# Shaping a minibinder against a bacterial mechanosensitive channel

Consider a tryptophan, the only one in the target sequence, set in a helix among leucines, alanines and glycines. It was the landmark of a largely hydrophobic site on our target, the bacterial small-conductance mechanosensitive channel.

Target sequence: MALAIGMAWSGLLANLAAGGFIIVLRPFKVGDMISAAGVTGTVVEIGLFVTSINASENVLNLVGNNKIFSDTIINFSSNDFRSVELTAILPGTADEQAIIPRLKDQIARLPNVLSSPAVDVHLSSTTADSITLSVRPYCHNNHYDSVHRQTLALIRALMLNMSERHA

The binder was a 64-residue miniprotein that laid two helices along this site.

Starting design: SDEDDKKLLRSFLKAARYYKRMYIEYKKNVDQEDEDDKAVLKEVKGYYDFLTILEKAVKKQLNQ

In silico complex, binder last:
Amino acid sequence: MALAIGMAWSGLLANLAAGGFIIVLRPFKVGDMISAAGVTGTVVEIGLFVTSINASENVLNLVGNNKIFSDTIINFSSNDFRSVELTAILPGTADEQAIIPRLKDQIARLPNVLSSPAVDVHLSSTTADSITLSVRPYCHNNHYDSVHRQTLALIRALMLNMSERHA
Amino acid sequence: SDEDDKKLLRSFLKAARYYKRMYIEYKKNVDQEDEDDKAVLKEVKGYYDFLTILEKAVKKQLNQ
């Protein structure tokens, strides 16, 4: 019937319109890592009605463009530079006031870590047995993986050193 | 790539033109005095108008 046909087309038109918006405004492009519509992964293809996103463990998701457009779109790849987001979990006895400036300085000396924006290291949470530091260096997108690995190595060395000294 | 982007933009124009033409045919074939058909027609008209705006933006990008 005409009503059922019209309602079906409204859904297709919504996805096409969202697709047109994505194509024109480019909130993301093929190759970007995004989170939208409950899916996190790398954009493989942007179609007129659906976008293909390759999620963790190489699982392909086909998501309607209207669902993507109706949700918050987080693009991990859009800026010229980005933060690397890491945490350090330390013993509750750790002196974060002494550790934070030292860790900032060590991370700032790593290759490809930007001086502006400066490395951010701060206390994010505390429990009876542990403290958690948020560690955020900044780098250009093409250096993300190397900065992530090198910063993680510094954090692990810090954690191992503290464990040995207090054991 | 730049050429893949232009292919997608051209495909969007083809699809938009196709669905705008289908709106015209849908409008001809509905009973515009039927309240349910009128409600759906209004919603689809909204998308038609939005596609017209997007077509202009896409054509501008293709002329770059």
């Amino acid at each position: 019937m005409a009503l059922a046909i019209g309602m079906a087309w409204s859904g297709l038109l919504a996805n096409l319109a969202a697709g047109g918006f994505i194509i024109v405004l480019r909130p993301f492009k093929v190759g970007d890592m995004i989170s939208a519509a409950g899916v996190t992964g790398t954009v493989v293809e942007i179609g007129l009605f659906v976008t293909s996103i390759n999620a963790s463990e190489n699982v392909l998701n086909l998501v309607g463009n209207n669902k993507i457009f109706s949700d918050t779109i987080i693009n991990f790849s859009s800026n010229d530079f980005r933060s690397v987001e890491l945490t350090a979990i330390l013993p509750g006895t750790a002196d974060e006031q002494a550790i934070i400036p030292r860790l900032k300085d060590q991370i700032a000396r790593l290759p490809n870590v930007l001086s502006s924006p400066a490395v951010d290291v701060h206390l994010s949470s505390t429990t009876a047995d542990s403290i958690t530091l948020s560690v955020r260096p900044y780098c250009h997108n093409n250096h993300y993986d190397s900065v992530h690995r090198q910063t993680l190595a510094l954090i692990r060395a810090l954690m191992l050193n503290m464990s040995e000294r207090h054991a | 790539s730049d050429e893949d982007d232009k292919k997608l933009l051209r495909s969007f124009l083809k699809a938009a033109r196709y669905y705008k033409r289908m709106y015209i045919e849908y409008k001809k074939n509905v009973d515009q005095e039927d309240e349910d058909d009128k409600a759906v027609l209004k919603e689809v008209k909204g998308y038609y108008d939005f596609l017209t705006i997007l077509e202009k933006a896409v054509k501008k990008q293709l002329n770059q």

Every structure here was predicted, and every verdict on binding was drawn from those predictions, with nothing measured. A script chose the edits, and each mutant was built on and compared with the best design so far, which I will call the reference.

## 1. D36H

D36H was predicted to be damaging. Binder D36, on the second helix, had rested against target L3, and with histidine there the complex could not be modelled reliably. Aspartate often stabilizes the beginning of a helix, so the cost may have fallen on the binder's own fold.

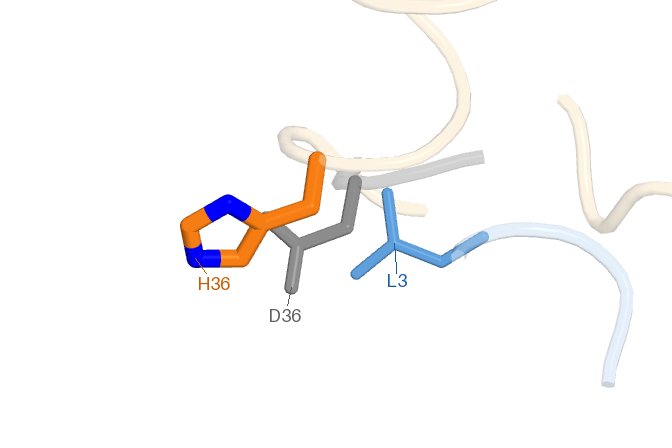
D36H beside target L3, with the old side chain in gray, the new one in orange and the target in blue. Throughout, dashed lines are the polar contacts of just the one model drawn; a bond that most other predictions lack is treated as absent in the text.

## 2. Y47I

Y47I was computed to be unfavorable. The binder's tyrosine had covered target L13 and A14, whereas the mutant found no dependable placement. Isoleucine is hydrophobic too, but it probably lacked the reach and breadth of the ring.

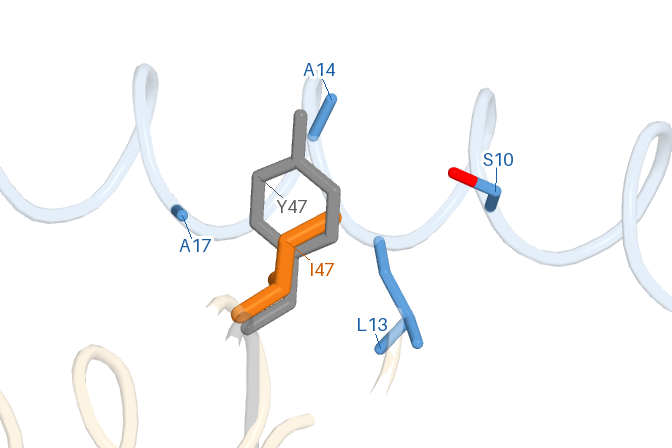
Y47I near target S10, L13, A14 and A17.

## 3. D5S+L51E

The pair D5S+L51E was predicted to be damaging. Binder D5 had formed a salt bridge with target R26, and binder L51 had leaned on target L16. One edit removed a charge partner, and the other brought a charge to a greasy surface. Either could explain why the binding mode became uncertain.

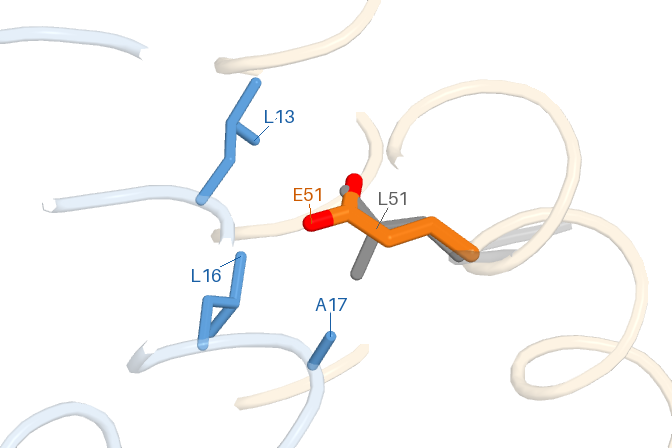
L51E opposite target L13, L16 and A17.

## 4. F12V

For F12V, the computed result was unfavorable. From the binder's first helix, F12 had spanned target L16, G20 and L48. Glycine leaves a hollow on a helix that a large ring can fill, and valine was presumably too small to do so. No trustworthy complex emerged.

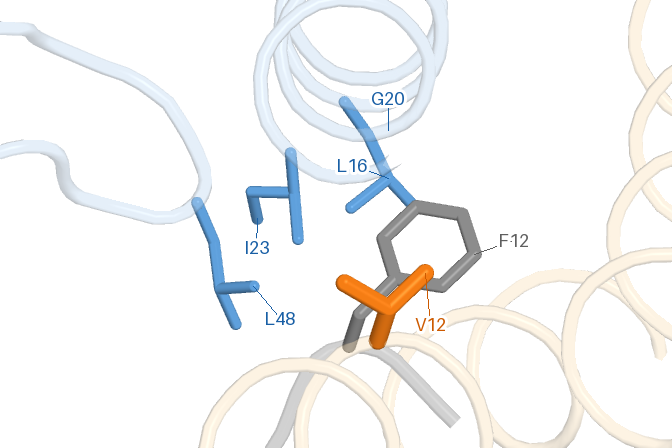
F12V among target L16, G20, I23 and L48.

## 5. A16L

A16L was predicted to be damaging. The binder's alanine had only grazed target L16, and with leucine the binder could not be placed with confidence. Perhaps the larger side chain had no room, although such repeated loss of the binding mode also suggested a fragile starting design. That design remained the reference.

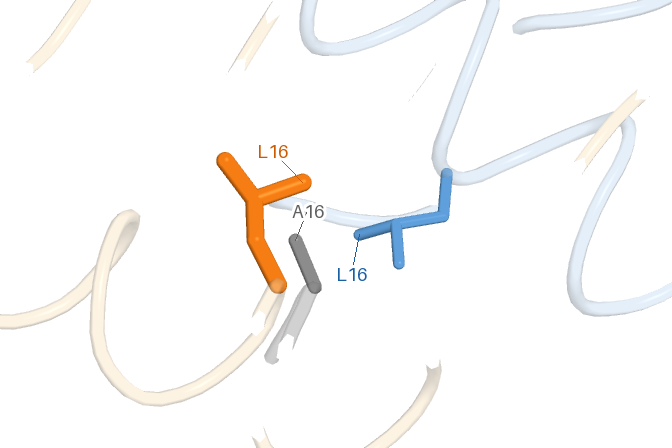
Binder edit A16L next to target L16.

## 6. M22K+V44L

M22K+V44L was predicted to be advantageous, and it became the reference. Here the tryptophan, target W9, came into play. Binder K22 lay against it as methionine had, while binder position 44 kept target S10 and exchanged L13 for W9. Leucine may have enclosed the ring better, but neither edit was tested alone.

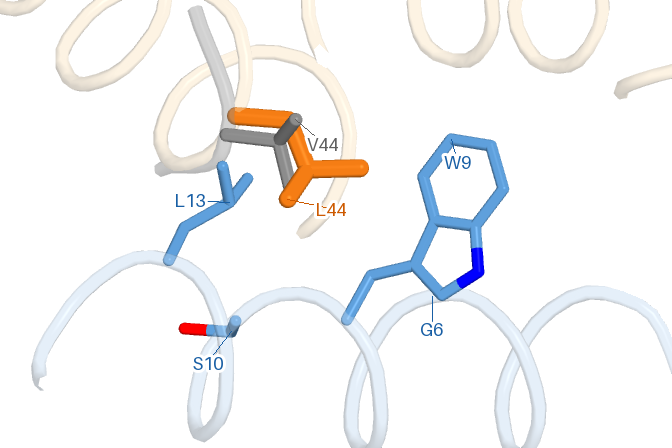
V44L with target G6, W9, S10 and L13.

## 7. F50I

F50I was computed to be strongly favorable and was carried forward. In the reference, binder F50 had touched target A17 and F21, and isoleucine retained only F21. The contacts alone did not explain so large a gain. One possibility is that a smaller side chain let the helices settle together more comfortably.

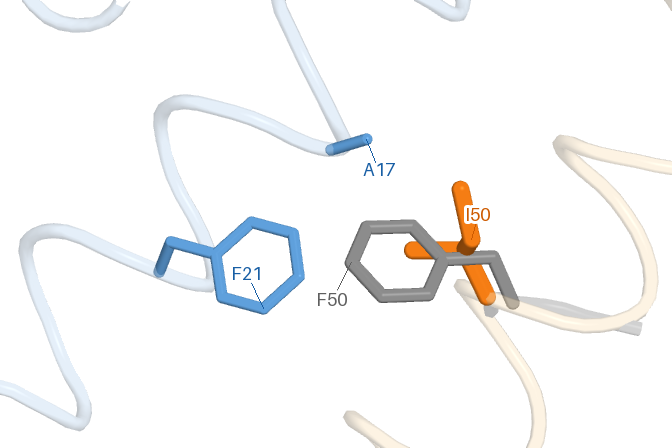
F50I alongside target A17 and F21.

## 8. L44I+Q61V

Together, L44I+Q61V were predicted to be damaging. Binder position 44 left target W9 for G6 and L13, while keeping S10. Valine at binder position 61 gave up glutamine's hydrogen bond to the backbone of target V24, and binder Y47 slipped off target A17. Losing either the tryptophan contact or the hydrogen bond could have been responsible.

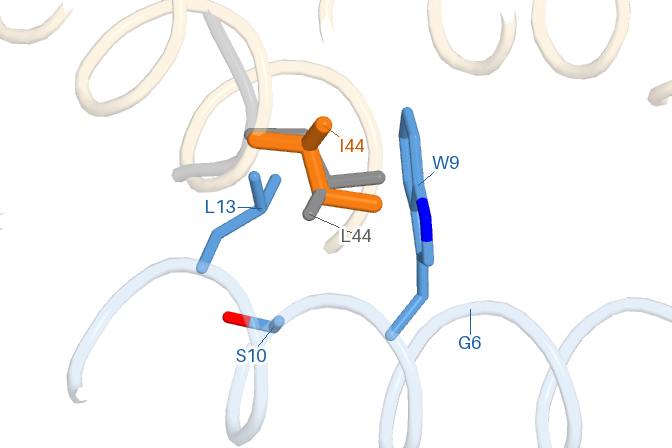
L44I with target G6, W9, S10 and L13.

## 9. D37I

D37I was computed to be favorable, so it joined the reference. Binder D37 had scarcely reached target L3, but isoleucine nestled against both A2 and L3. A nonpolar side chain plausibly suited this nonpolar tip of the target helix better than a carboxylate. Binder Y47 again lost target A17, which suggested that this contact was dispensable.

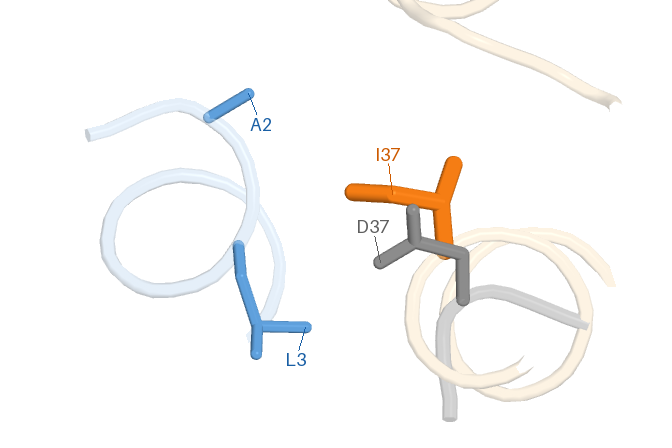
D37I beside target A2 and L3.

## 10. I37R

I37R was predicted to be severely damaging. Where the binder's isoleucine had sat snugly on target A2 and L3, arginine merely brushed them. New contacts elsewhere, binder L8 with target L48 and binder Y47 with target A17, did not compensate. Notice that both charges had now ranked below isoleucine here, pointing to a preference for hydrophobic packing.

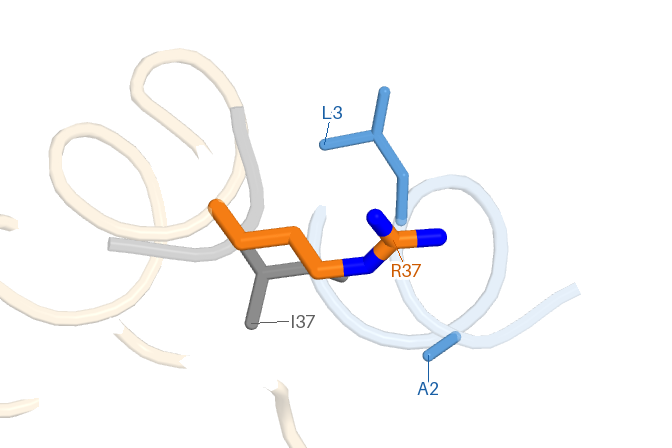
I37R beside target A2 and L3.

## 11. L9K+Y19E

L9K+Y19E was predicted to be advantageous, and both edits were kept. Binder K9 preserved leucine's contact with target I23, presumably through its hydrocarbon stem. Binder Y19 had lain across target L13, L16 and F49; glutamate held on to L13 and added a hydrogen bond to target W9. Meanwhile, binder V40 parted from target L3.

Why might an acid suit such an oily site? The tryptophan ring carries an NH donor, and pairing it with a carboxylate may have outweighed the lost packing. Because the edits arrived together, though, the credit could not be assigned to one.

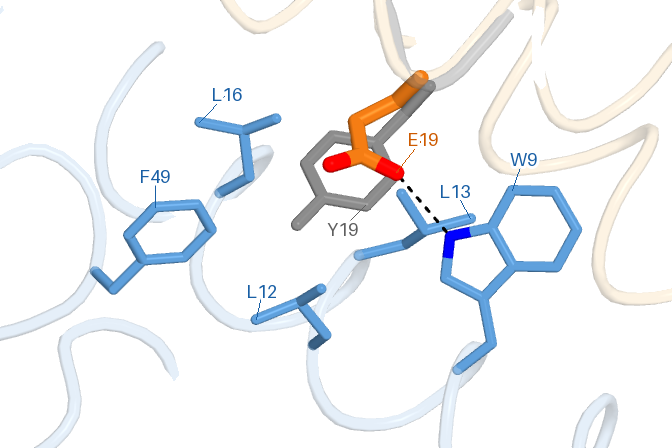
Y19E among target W9, L12, L13, L16 and F49.

## 12. L51M

L51M was predicted to be tolerated, with no clear gain, so the reference kept leucine. Methionine maintained the contact with target L16 and extended to A17. Binder V40 and Y47 regained target L3 and A17, respectively, while binder Y23 lost its contact with target W9. These shifts may simply have cancelled out.

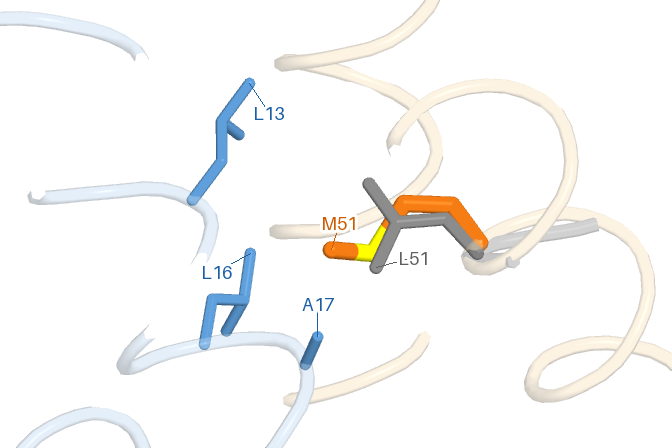
L51M opposite target L13, L16 and A17.

## 13. F12V+Q61Y

The combination F12V+Q61Y was computed to be unfavorable. Binder V12 still met target G20, I23 and L48 but fell short of L16. Binder Y61 lost the hydrogen bond to target V24 and found no lasting partner. Binder L8, K9 and A57 also came away from target I46, I23 and V24, respectively. This whole end seemed to loosen, consistent with the earlier result for F12V alone, though Q61Y may have contributed.

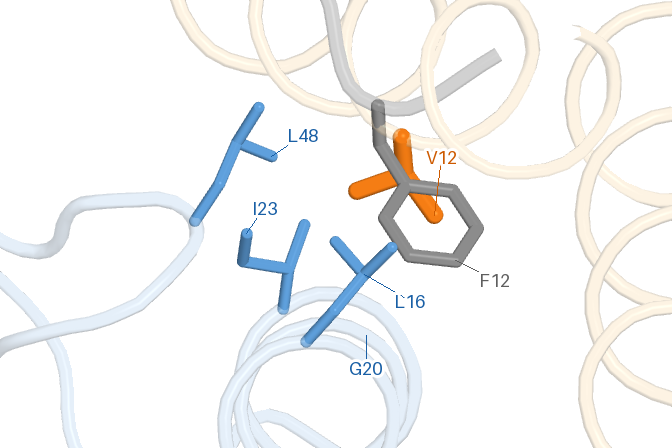
F12V among target L16, G20, I23 and L48.

## 14. K9M+Q61R

K9M+Q61R was computed to be neutral and was not adopted. Binder M9 rested on target I23, just as lysine and leucine had. Binder R61 hydrogen-bonded to the target backbone at I23 as well as V24, but it also lay against target R26. Repulsion between the positive charges may have offset the added bonding.

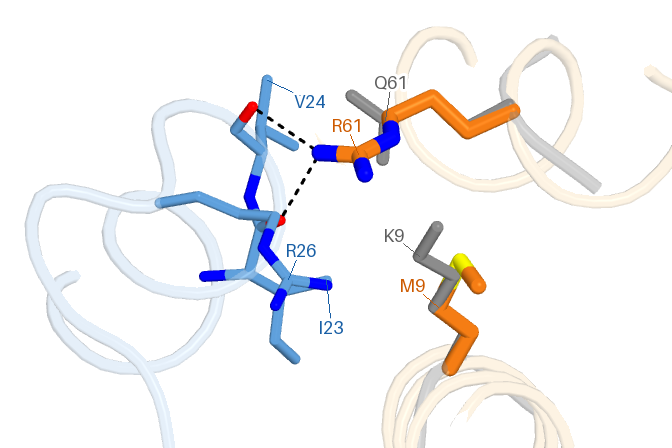
Q61R and K9M near target I23, V24 and R26.

## 15. L8V+E19R

L8V+E19R was predicted to be damaging. The shorter binder V8 kept target I23 but no longer reached I46. Binder R19 lay along target L12 and L13 without the hydrogen bond to W9. Binder Y23 also lost the tryptophan, although binder Y26 picked up target I5. The cost could have come from thinner packing at position 8, a poorer hold on the ring, or both.

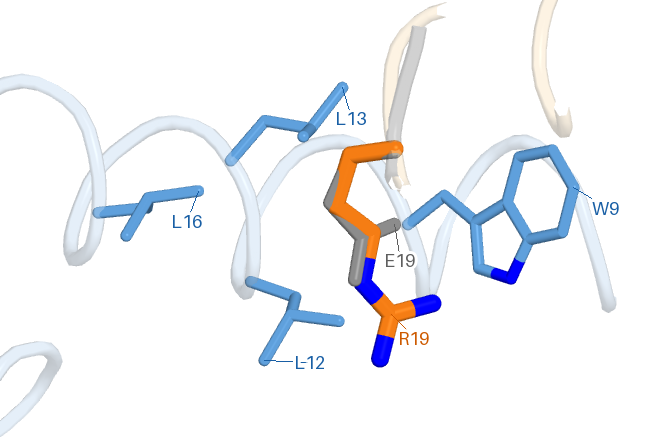
E19R with target W9, L12, L13 and L16.

## 16. S11E

S11E was predicted to be tolerated, leaving the reference unchanged. Binder S11 had sat against target L48, and glutamate only skimmed it. That contact with the target loop apparently mattered little.

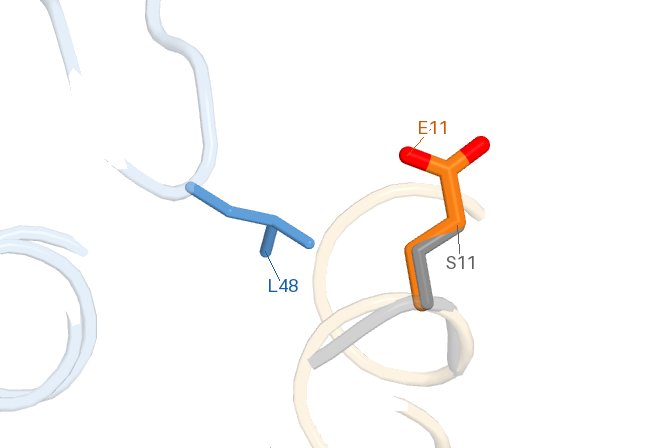
S11E next to target L48.

## What this target wants from a binder

The best design overall was mutant 11, which carried L9K+Y19E+M22K+D37I+V44L+F50I. It ranked far above the start, and its interface was predicted with confidence.

Final design: SDEDDKKLKRSFLKAARYEKRKYIEYKKNVDQEDEDIKAVLKELKGYYDILTILEKAVKKQLNQ

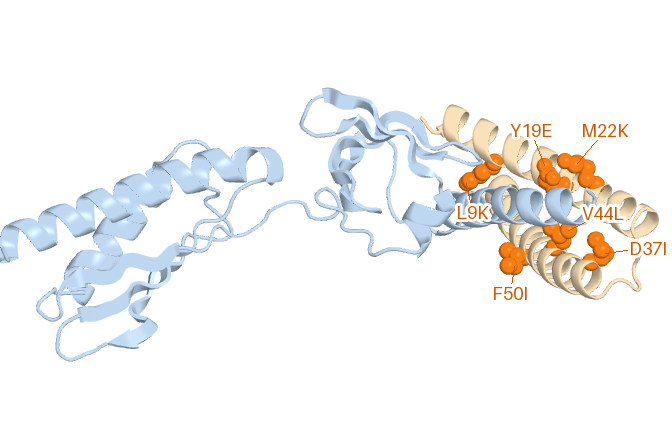
The final complex, with the target in pale blue, the binder in pale orange and the side chains that differ from the start as orange spheres.

Let me return to the tryptophan. The predictions favored surrounding target W9 with binder K22, Y23, Y26 and L44, and offering it a hydrogen-bond acceptor at position 19, although the evidence came from paired edits. Nearby, at target A2 and L3, single edits favored a hydrophobic isoleucine at binder position 37 and the original aspartate at 36.

Along the rest of the target helix, the predictions favored hydrophobic side chains of the appropriate size. On the binder, that meant aromatic rings at 12 and 47, a small alanine at 16, isoleucine over phenylalanine at 50, and leucine or methionine at 51. Binder L8 and the unedited L54 and A57 extended this surface. At its edge, binder D5 paired with target R26 and binder Q61 bonded to the backbone of target V24, while binder positions 9 and 11 appeared permissive.

The predictions argued against shrinking the rings at binder positions 12 and 47, adding bulk at 16, or placing a charge at 37. Less certainly, they disfavored an acid at 51 and the loss of the polar contacts at 5, 19 and 61. Above all, they favored a closely fitted hydrophobic face, with polar groups where the target offered a partner.